The target is a helix-turn-helix domain-containing protein from Deinococcus.

Target sequence: MKTFRPAPEDAPVMLRPSQIVKRYSLPRDRVYRAISSGELPAYDAGSPARPAFLIREAHVEAWLESLRVAPTAPRGNK

Starting nanobody (VHH), numbered sequentially along the chain: EVQLQESGGGLVQAGGSLRLSCAASGSISSIYTMGWYRQAPGKQREVVAVILSNGAATYVDSVKGRFTISRDNAKNTVYLQMNSLKPEDTAVYYCNVFRSIGGPYEEWGKGTLVTVSS

Predicted structure:
């Protein structure tokens, strides 16, 4: 019996990095850095030689919220 | 594997409050994201709220200001405080965990029914 359990049929779909780049207008390199650093939770459905990242859209939105710059926090101290 | 134990669902009058809890046990060290999803009859399962291990959270617009997700990483438990409940919040609520490595990338709870009567 396999230990793997796929998501239920009704579960929200997963996005590929290219879809995230396009949908959120994000730099491709920033998305890939977030995946590799662990900032953006991603599942690798591929192999070490050919990664195939799948990302839940809600995780992108939570990640972007964590990057939001506070309006009252100016850049540096004068 | 991860086992999820949900609690807190039930019947409540509109305007009321409920608190959902979901405790994760088993192979919990790989859990990265915890969250709550819901599914009304005849509809697709939709995100309600998600919280990352660093505490960053997001909500579907229809629950912002009414629902609060939180997690206790020491207990591997996620909570959903649901205030100002409306009949349109009626659904089966599912706990979800996501891992970035290892076994299944997701585990789902059995679901807990929340019914909001007018």

Every structure and every effect on binding described here was predicted by computer, and none was measured.

The first mutant changed the binder's Glu106 to Trp, in CDR3, and was predicted to bind far worse than the starting design. Glu106 had formed a salt bridge with Arg56, in a loop of the target. With tryptophan in its place, the complex could no longer be modelled reliably. The swap replaced a negative charge with a large neutral ring system, so the loss of the charge pair was a likely cause, perhaps compounded by crowding. The starting design remained the running best.

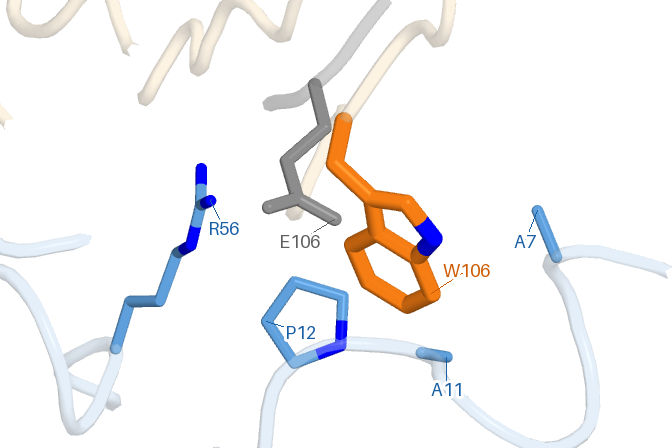
Glu106 to Trp near the target's Ala7, Ala11, Pro12 and Arg56, with the old side chain in gray, the new one in orange and target residues in blue. Dashes in these pictures mark polar contacts in a single prediction; only those that persist from model to model count as bonds in the text.

Swapping Ala57 to Ile, in the binder's CDR2, raised predicted affinity. Alanine had only grazed Ala62 and Glu65 on a target helix, and isoleucine did no more. The difference appeared next door, where the binder's Ala56 began to pack against the target's Ala62. A branched side chain restricts the backbone around it and may have settled this stretch against the helix, although the contacts of residue 57 itself did not explain the gain. This mutant became the running best.

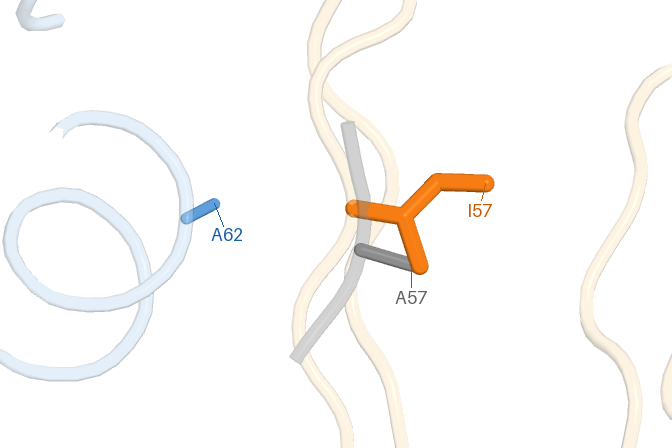
Ala57 to Ile, shown with the target's Ala62.

Phe98 to Asn, in CDR3, was strongly disfavored by the calculation. The phenylalanine ring had lain against the target's Met14, Pro41, Ala42, Tyr43 and His59, reaching both the loops and the helix. The asparagine mutant gave no dependable binding arrangement. A small polar amide cannot cover a broad, mostly nonpolar patch as an aromatic ring does, which suggested that Phe98 was an anchor of the interface. Phenylalanine was kept.

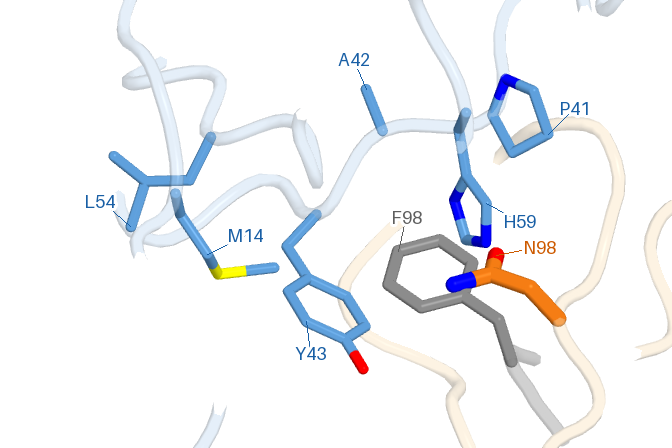
Phe98 to Asn amid the target's Met14, Pro41, Ala42, Tyr43, Leu54 and His59.

The next mutant carried Thr33 to Ser, in CDR1, and was predicted to bind better than the running best. Threonine had made a hydrogen bond to the target's His59 and packed against both that residue and Pro41. Serine kept the bond and the packing on His59 but gave up Pro41. Elsewhere, the target's Arg56 gained contact with the binder's Phe98 and lost it with the binder's Tyr37. Serine is threonine without a methyl group, so the hydroxyl appeared to be the useful part, and removing the methyl may have eased the fit. Ser33 joined Ile57 in the running best.

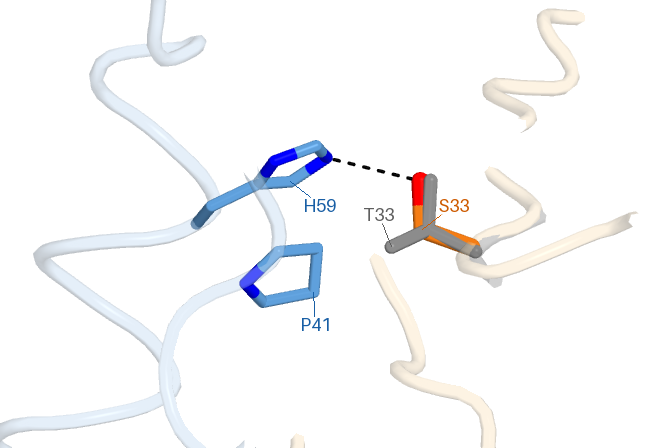
Thr33 to Ser beside the target's Pro41 and His59.

With Tyr105 to Arg, in CDR3, predicted affinity was lower. Tyrosine had rested on the target's Met14 and Tyr43, whereas arginine reached only Tyr43. The binder's Phe98 also lost its contact with the target's Arg56. Arginine can lie along an aromatic ring, but its slender chain and charged tip were probably a poor substitute for a flat, nonpolar face against methionine. The swap was not carried forward.

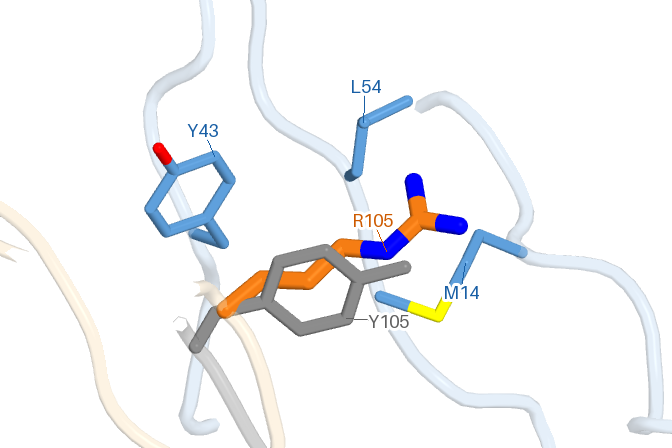
Tyr105 to Arg with the target's Met14, Tyr43 and Leu54.

A double mutant combined Ser29 to Gly, in CDR1, with Tyr105 to Phe, and the calculation favored it. Residue 29 had no lasting contact with the target as either serine or glycine. Phenylalanine at 105 kept the packing on the target's Met14 and Tyr43 and added Phe4, while the binder's Phe98 lost touch with the target's Arg56. An aromatic ring suits such a cluster of nonpolar side chains, and glycine can let a loop adopt shapes that other residues resist. This comparison alone could not assign the gain to either change. Both swaps went into the running best.

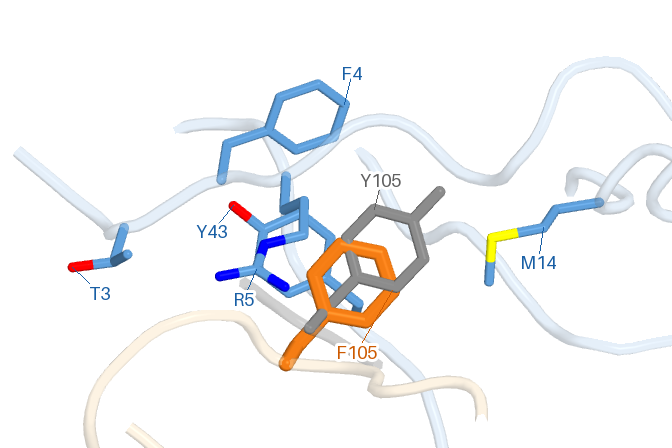
Tyr105 to Phe among the target's Thr3, Phe4, Arg5, Met14 and Tyr43.

Changing the binder's Glu106 to Tyr gave a mutant predicted to bind much worse. The glutamate had still been paired with the target's Arg56, and without it the nanobody could not be placed on the target with confidence. Tyrosine is smaller than tryptophan and offers a hydroxyl for hydrogen bonding, but it too lacks a negative charge. Together, the two results pointed to a need for the salt bridge, though neither separated lost charge from added bulk. Glu106 stayed.

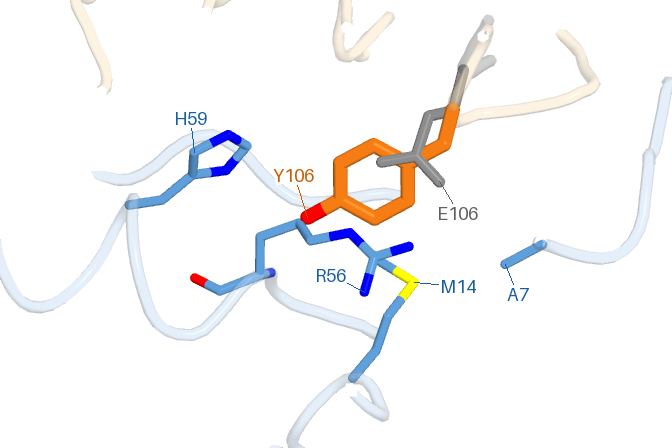
Glu106 to Tyr, with the mutant laid onto the earlier design's pose, near the target's Ala7, Met14, Arg56 and His59.

Predicted affinity fell sharply when Ile57 to Phe, in CDR2, was paired with Gly103 to Asn, in CDR3. Residue 57 still only brushed the target's Ala62 and Glu65, and residue 103 made no stable contact before or after. The nanobody as a whole shifted, however. Its Tyr32 gained a hydrogen bond to the backbone of the target's Glu39 and packed against Glu39 and His59. Meanwhile its Arg45 lost a backbone-to-backbone hydrogen bond with the target's Asp10, and its Leu52 came away from the target's Pro41 and His59. The new contacts apparently did not make up for the old ones. Either the larger ring or the loss of a flexible glycine could have caused the movement, and neither swap was kept.

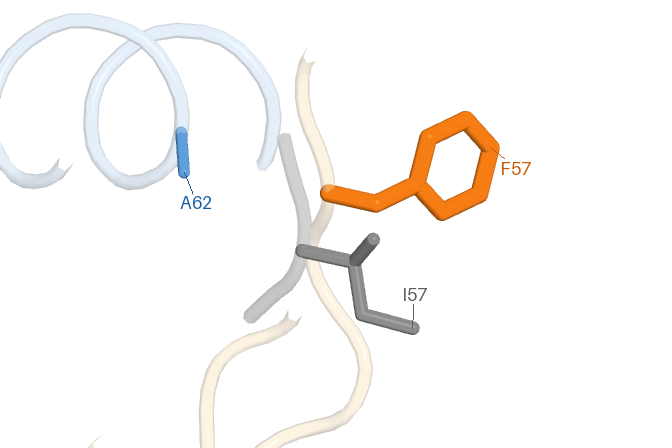
Ile57 to Phe, shown with the target's Ala62.

The calculation heavily disfavored Leu52 to Phe, in the binder's CDR2. Leucine had nestled against the target's Pro41, His59 and Ala62, where a loop meets the helix. No convincing complex emerged with phenylalanine. Both side chains are hydrophobic, so shape was the more likely problem: a wide, rigid ring may not have fitted the space that leucine filled. The running best was unchanged.

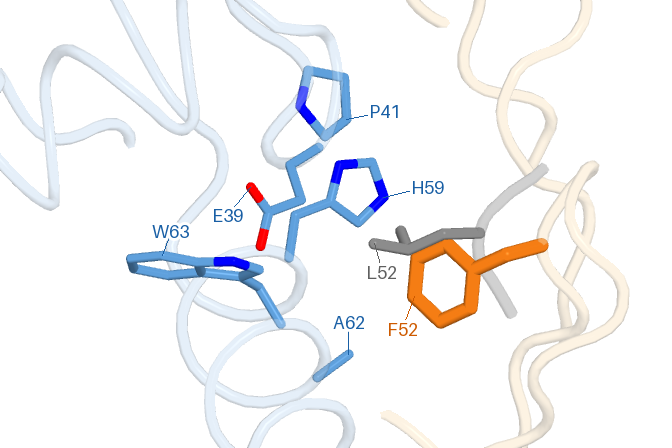
Leu52 to Phe facing the target's Glu39, Pro41, His59, Ala62 and Trp63.

Reverting the binder's Phe105 to Tyr left predicted affinity about the same. Both rings packed against the target's Phe4, Met14 and Tyr43, so the hydroxyl seemed to make little difference. Because this mutant retained Gly29, it also shed light on the earlier pairing of Ser29 to Gly with Tyr105 to Phe. That gain did not appear to need phenylalanine and may have owed more to the glycine, by an indirect route that the contacts did not reveal. The running best kept Phe105.

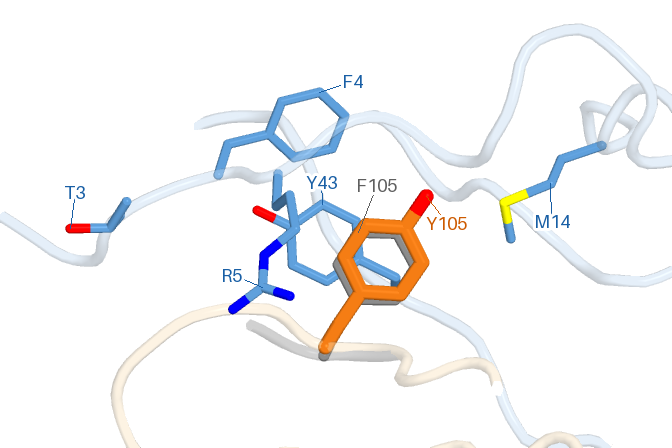
Phe105 to Tyr among the target's Thr3, Phe4, Arg5, Met14 and Tyr43.

A mutant with the binder's Leu52 changed to Met was predicted to bind far worse. Methionine preserved the contacts with the target's Pro41, His59 and Ala62 and even extended to Trp63, but the binder's Phe105 lost its packing on the target's Met14. These changes hardly accounted for so large a drop. One possibility was that the longer, unbranched chain filled the site less snugly than leucine and disturbed the fit elsewhere. Touching more of the target was no guarantee of a better prediction, and Leu52 was retained.

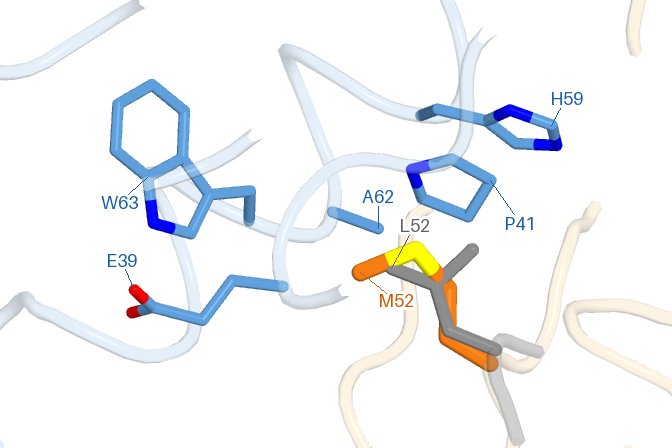
Leu52 to Met facing the target's Glu39, Pro41, His59, Ala62 and Trp63.

Phe98 to Tyr, in CDR3, lowered predicted affinity. Tyrosine kept the packing on the target's Pro41, Ala42, Tyr43 and His59, added Arg56, and formed hydrogen bonds to the backbone of Tyr43 and Leu54. It lost the contact that phenylalanine had made with the target's Met14. A hydroxyl must shed its water to enter an interface, so new hydrogen bonds may do little more than repay that cost, and making room for the group may have displaced the ring. Tyrosine was tolerated better than asparagine had been, consistent with a site that preferred a wholly nonpolar aromatic side chain. The swap was set aside.

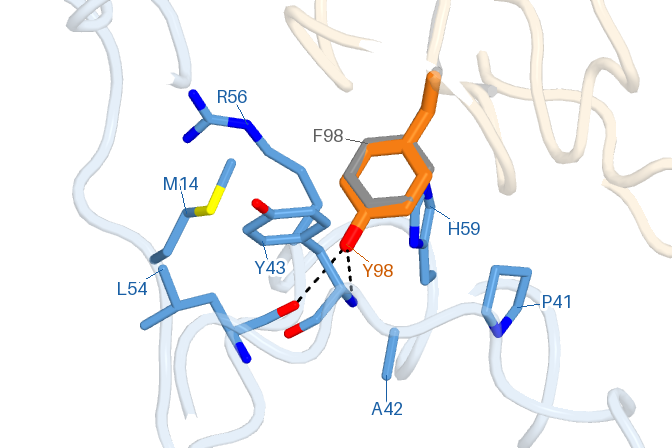
Phe98 to Tyr amid the target's Met14, Pro41, Ala42, Tyr43, Leu54, Arg56 and His59.

Ser33 to Leu, in CDR1, together with Pro104 to Asp, in CDR3, was strongly disfavored by the calculation. Ser33 had packed against the target's His59 and made a hydrogen bond to it, while Pro104 had no persistent target contact in the running best. The double mutant could not be positioned reliably. Leucine removed the hydroxyl and added bulk where a smaller residue had been favored. Aspartate introduced a charge and removed proline's restraint on the loop. Either could have been responsible, and both were discarded.

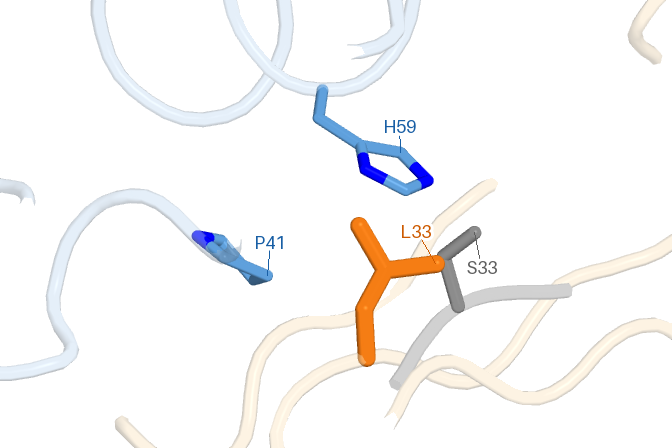
Ser33 to Leu beside the target's Pro41 and His59.

Another mutant joined Thr58 to Val, in CDR2, with Pro104 to Phe, and its predicted affinity was much lower. Threonine had lain along the target's helix, touching Ala58, Glu61 and Ala62, but valine retained only Ala62. Phenylalanine at 104 reached the target's Pro41, which proline had not. The binder's Tyr32 gained a hydrogen bond to the backbone of the target's Glu39 and packing on His59, and the binder's Ala56 met the target's Ser66. Against this, the binder's Leu52 lost the target's Pro41 and His59, and its Phe98 lost the target's Ala42.

As in the mutant with Phe57 and Asn103, gains at the binder's Tyr32 came with losses at Leu52, which suggested an unfavorable trade. Valine resembles threonine in shape but lacks its hydroxyl, and the new ring at 104 may have intruded near Leu52 and Phe98. The two effects could not be separated, and the running best stood.

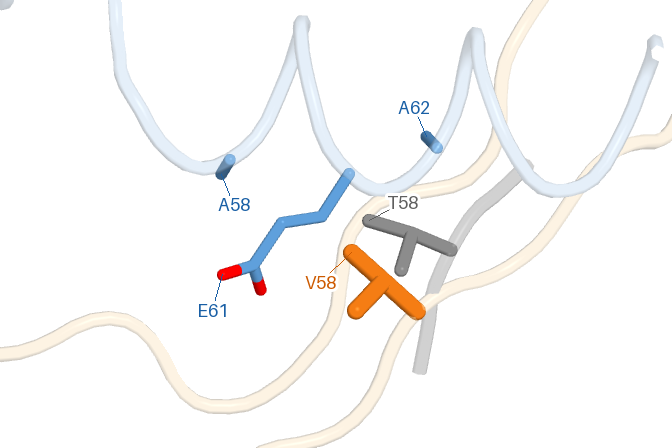
Thr58 to Val along the target's Ala58, Glu61 and Ala62.

The calculation neither favored nor disfavored Ile57 to Leu, in CDR2. Like isoleucine, leucine only skimmed the target's Ala62 and Glu65. The nanobody shifted, and its own Pro41, in the framework, came to rest against the target's Phe4, without an appreciable change in predicted binding. The two side chains are equal in size and differ in where they branch, so this peripheral position seemed not to depend on the exact branching. Ile57 remained.

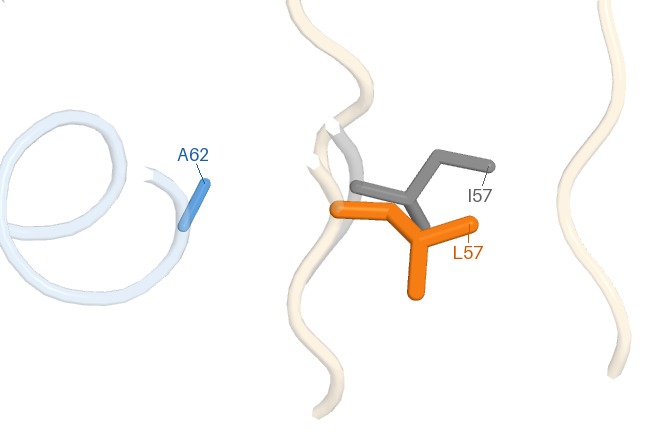
Ile57 to Leu, shown with the target's Ala62.

Trimming the binder's Val50 to Ala, in CDR2, produced a mutant predicted to bind worse. Valine had packed against Ala58 on the target's helix, and alanine scarcely reached it. Because the target offered only a methyl group there, the binder probably had to supply the volume that closed the gap. Valine was kept.

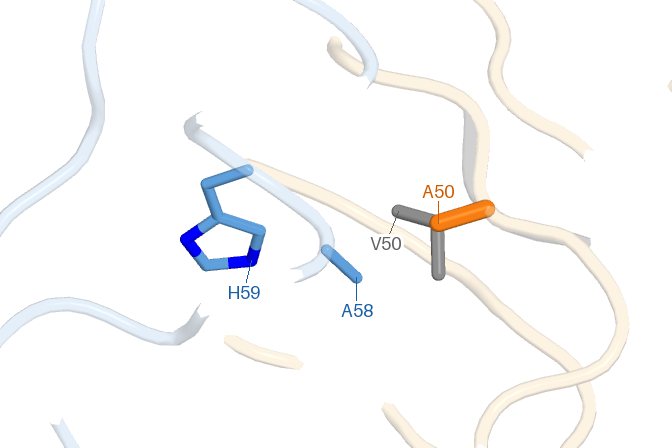
Val50 to Ala opposite the target's Ala58 and His59.

With the binder's Leu52 swapped to Arg, predicted affinity was far lower. Leucine's fit against the target's Pro41, His59 and Ala62 gave way to a complex that could not be modelled with any certainty. Arginine brought both extra length and a charge to a largely nonpolar site. Since uncharged phenylalanine and methionine had also fared badly, the simplest inference was that the site required leucine's compact, branched shape. This swap was not adopted.

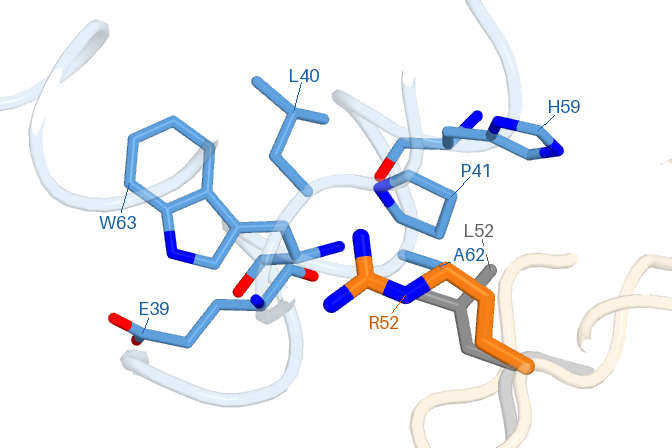
Leu52 to Arg, with the mutant laid onto the earlier design's pose, facing the target's Glu39, Leu40, Pro41, His59, Ala62 and Trp63.

The best design overall carried Ser29 to Gly, Thr33 to Ser, Ala57 to Ile and Tyr105 to Phe. It was predicted to bind far better than the starting nanobody, although confidence in its modelled interface was only moderate.

Final sequence: EVQLQESGGGLVQAGGSLRLSCAASGSIGSIYSMGWYRQAPGKQREVVAVILSNGAITYVDSVKGRFTISRDNAKNTVYLQMNSLKPEDTAVYYCNVFRSIGGPFEEWGKGTLVTVSS

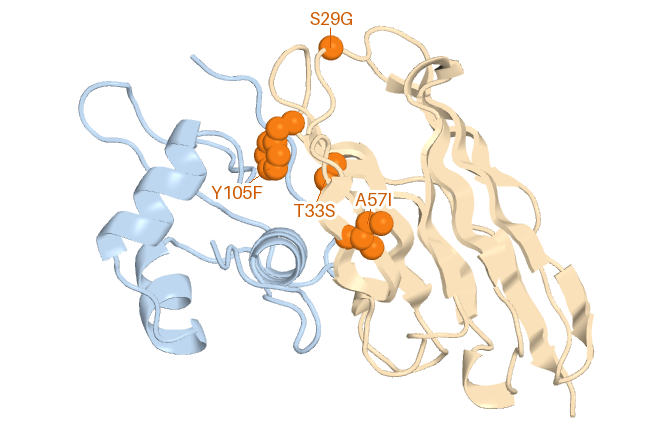
The whole final complex, with the target in pale blue, the binder in pale orange and the side chains that differ from the start as orange spheres.

Against this target, the predictions favored a nonpolar core supported by well-placed polar contacts. The binder's Phe98 covered the target's Met14, Pro41, Ala42, Tyr43 and His59, and an aromatic ring at 105, either Phe or Tyr, met the target's Phe4, Met14 and Tyr43. Leucine at 52 fitted against the target's Pro41, His59 and Ala62, and valine at 50 reached its Ala58. The favored polar partners were Glu106 for the target's Arg56 and a small hydroxyl side chain at 33, preferably serine, for its His59. At the margins, Ile or Leu suited position 57, and Gly29 may have helped indirectly. The binder's Thr58 lay along the helix, and its framework residues Tyr37, Gln39, Arg45 and Trp108 held the target's stretch from Pro8 to Pro12, though none of these was tested alone.

The predictions argued against replacing Glu106 with an aromatic residue, adding polarity at 98, putting arginine at 105, shrinking Val50, or giving position 52 a longer or bulkier side chain. Double mutants that altered Gly103 or Pro104 also fared badly, though the blame could not be assigned. Overall, the calculation favored modest swaps that preserved the core, and extra contacts or hydrogen bonds did not help when they came at the expense of its packing.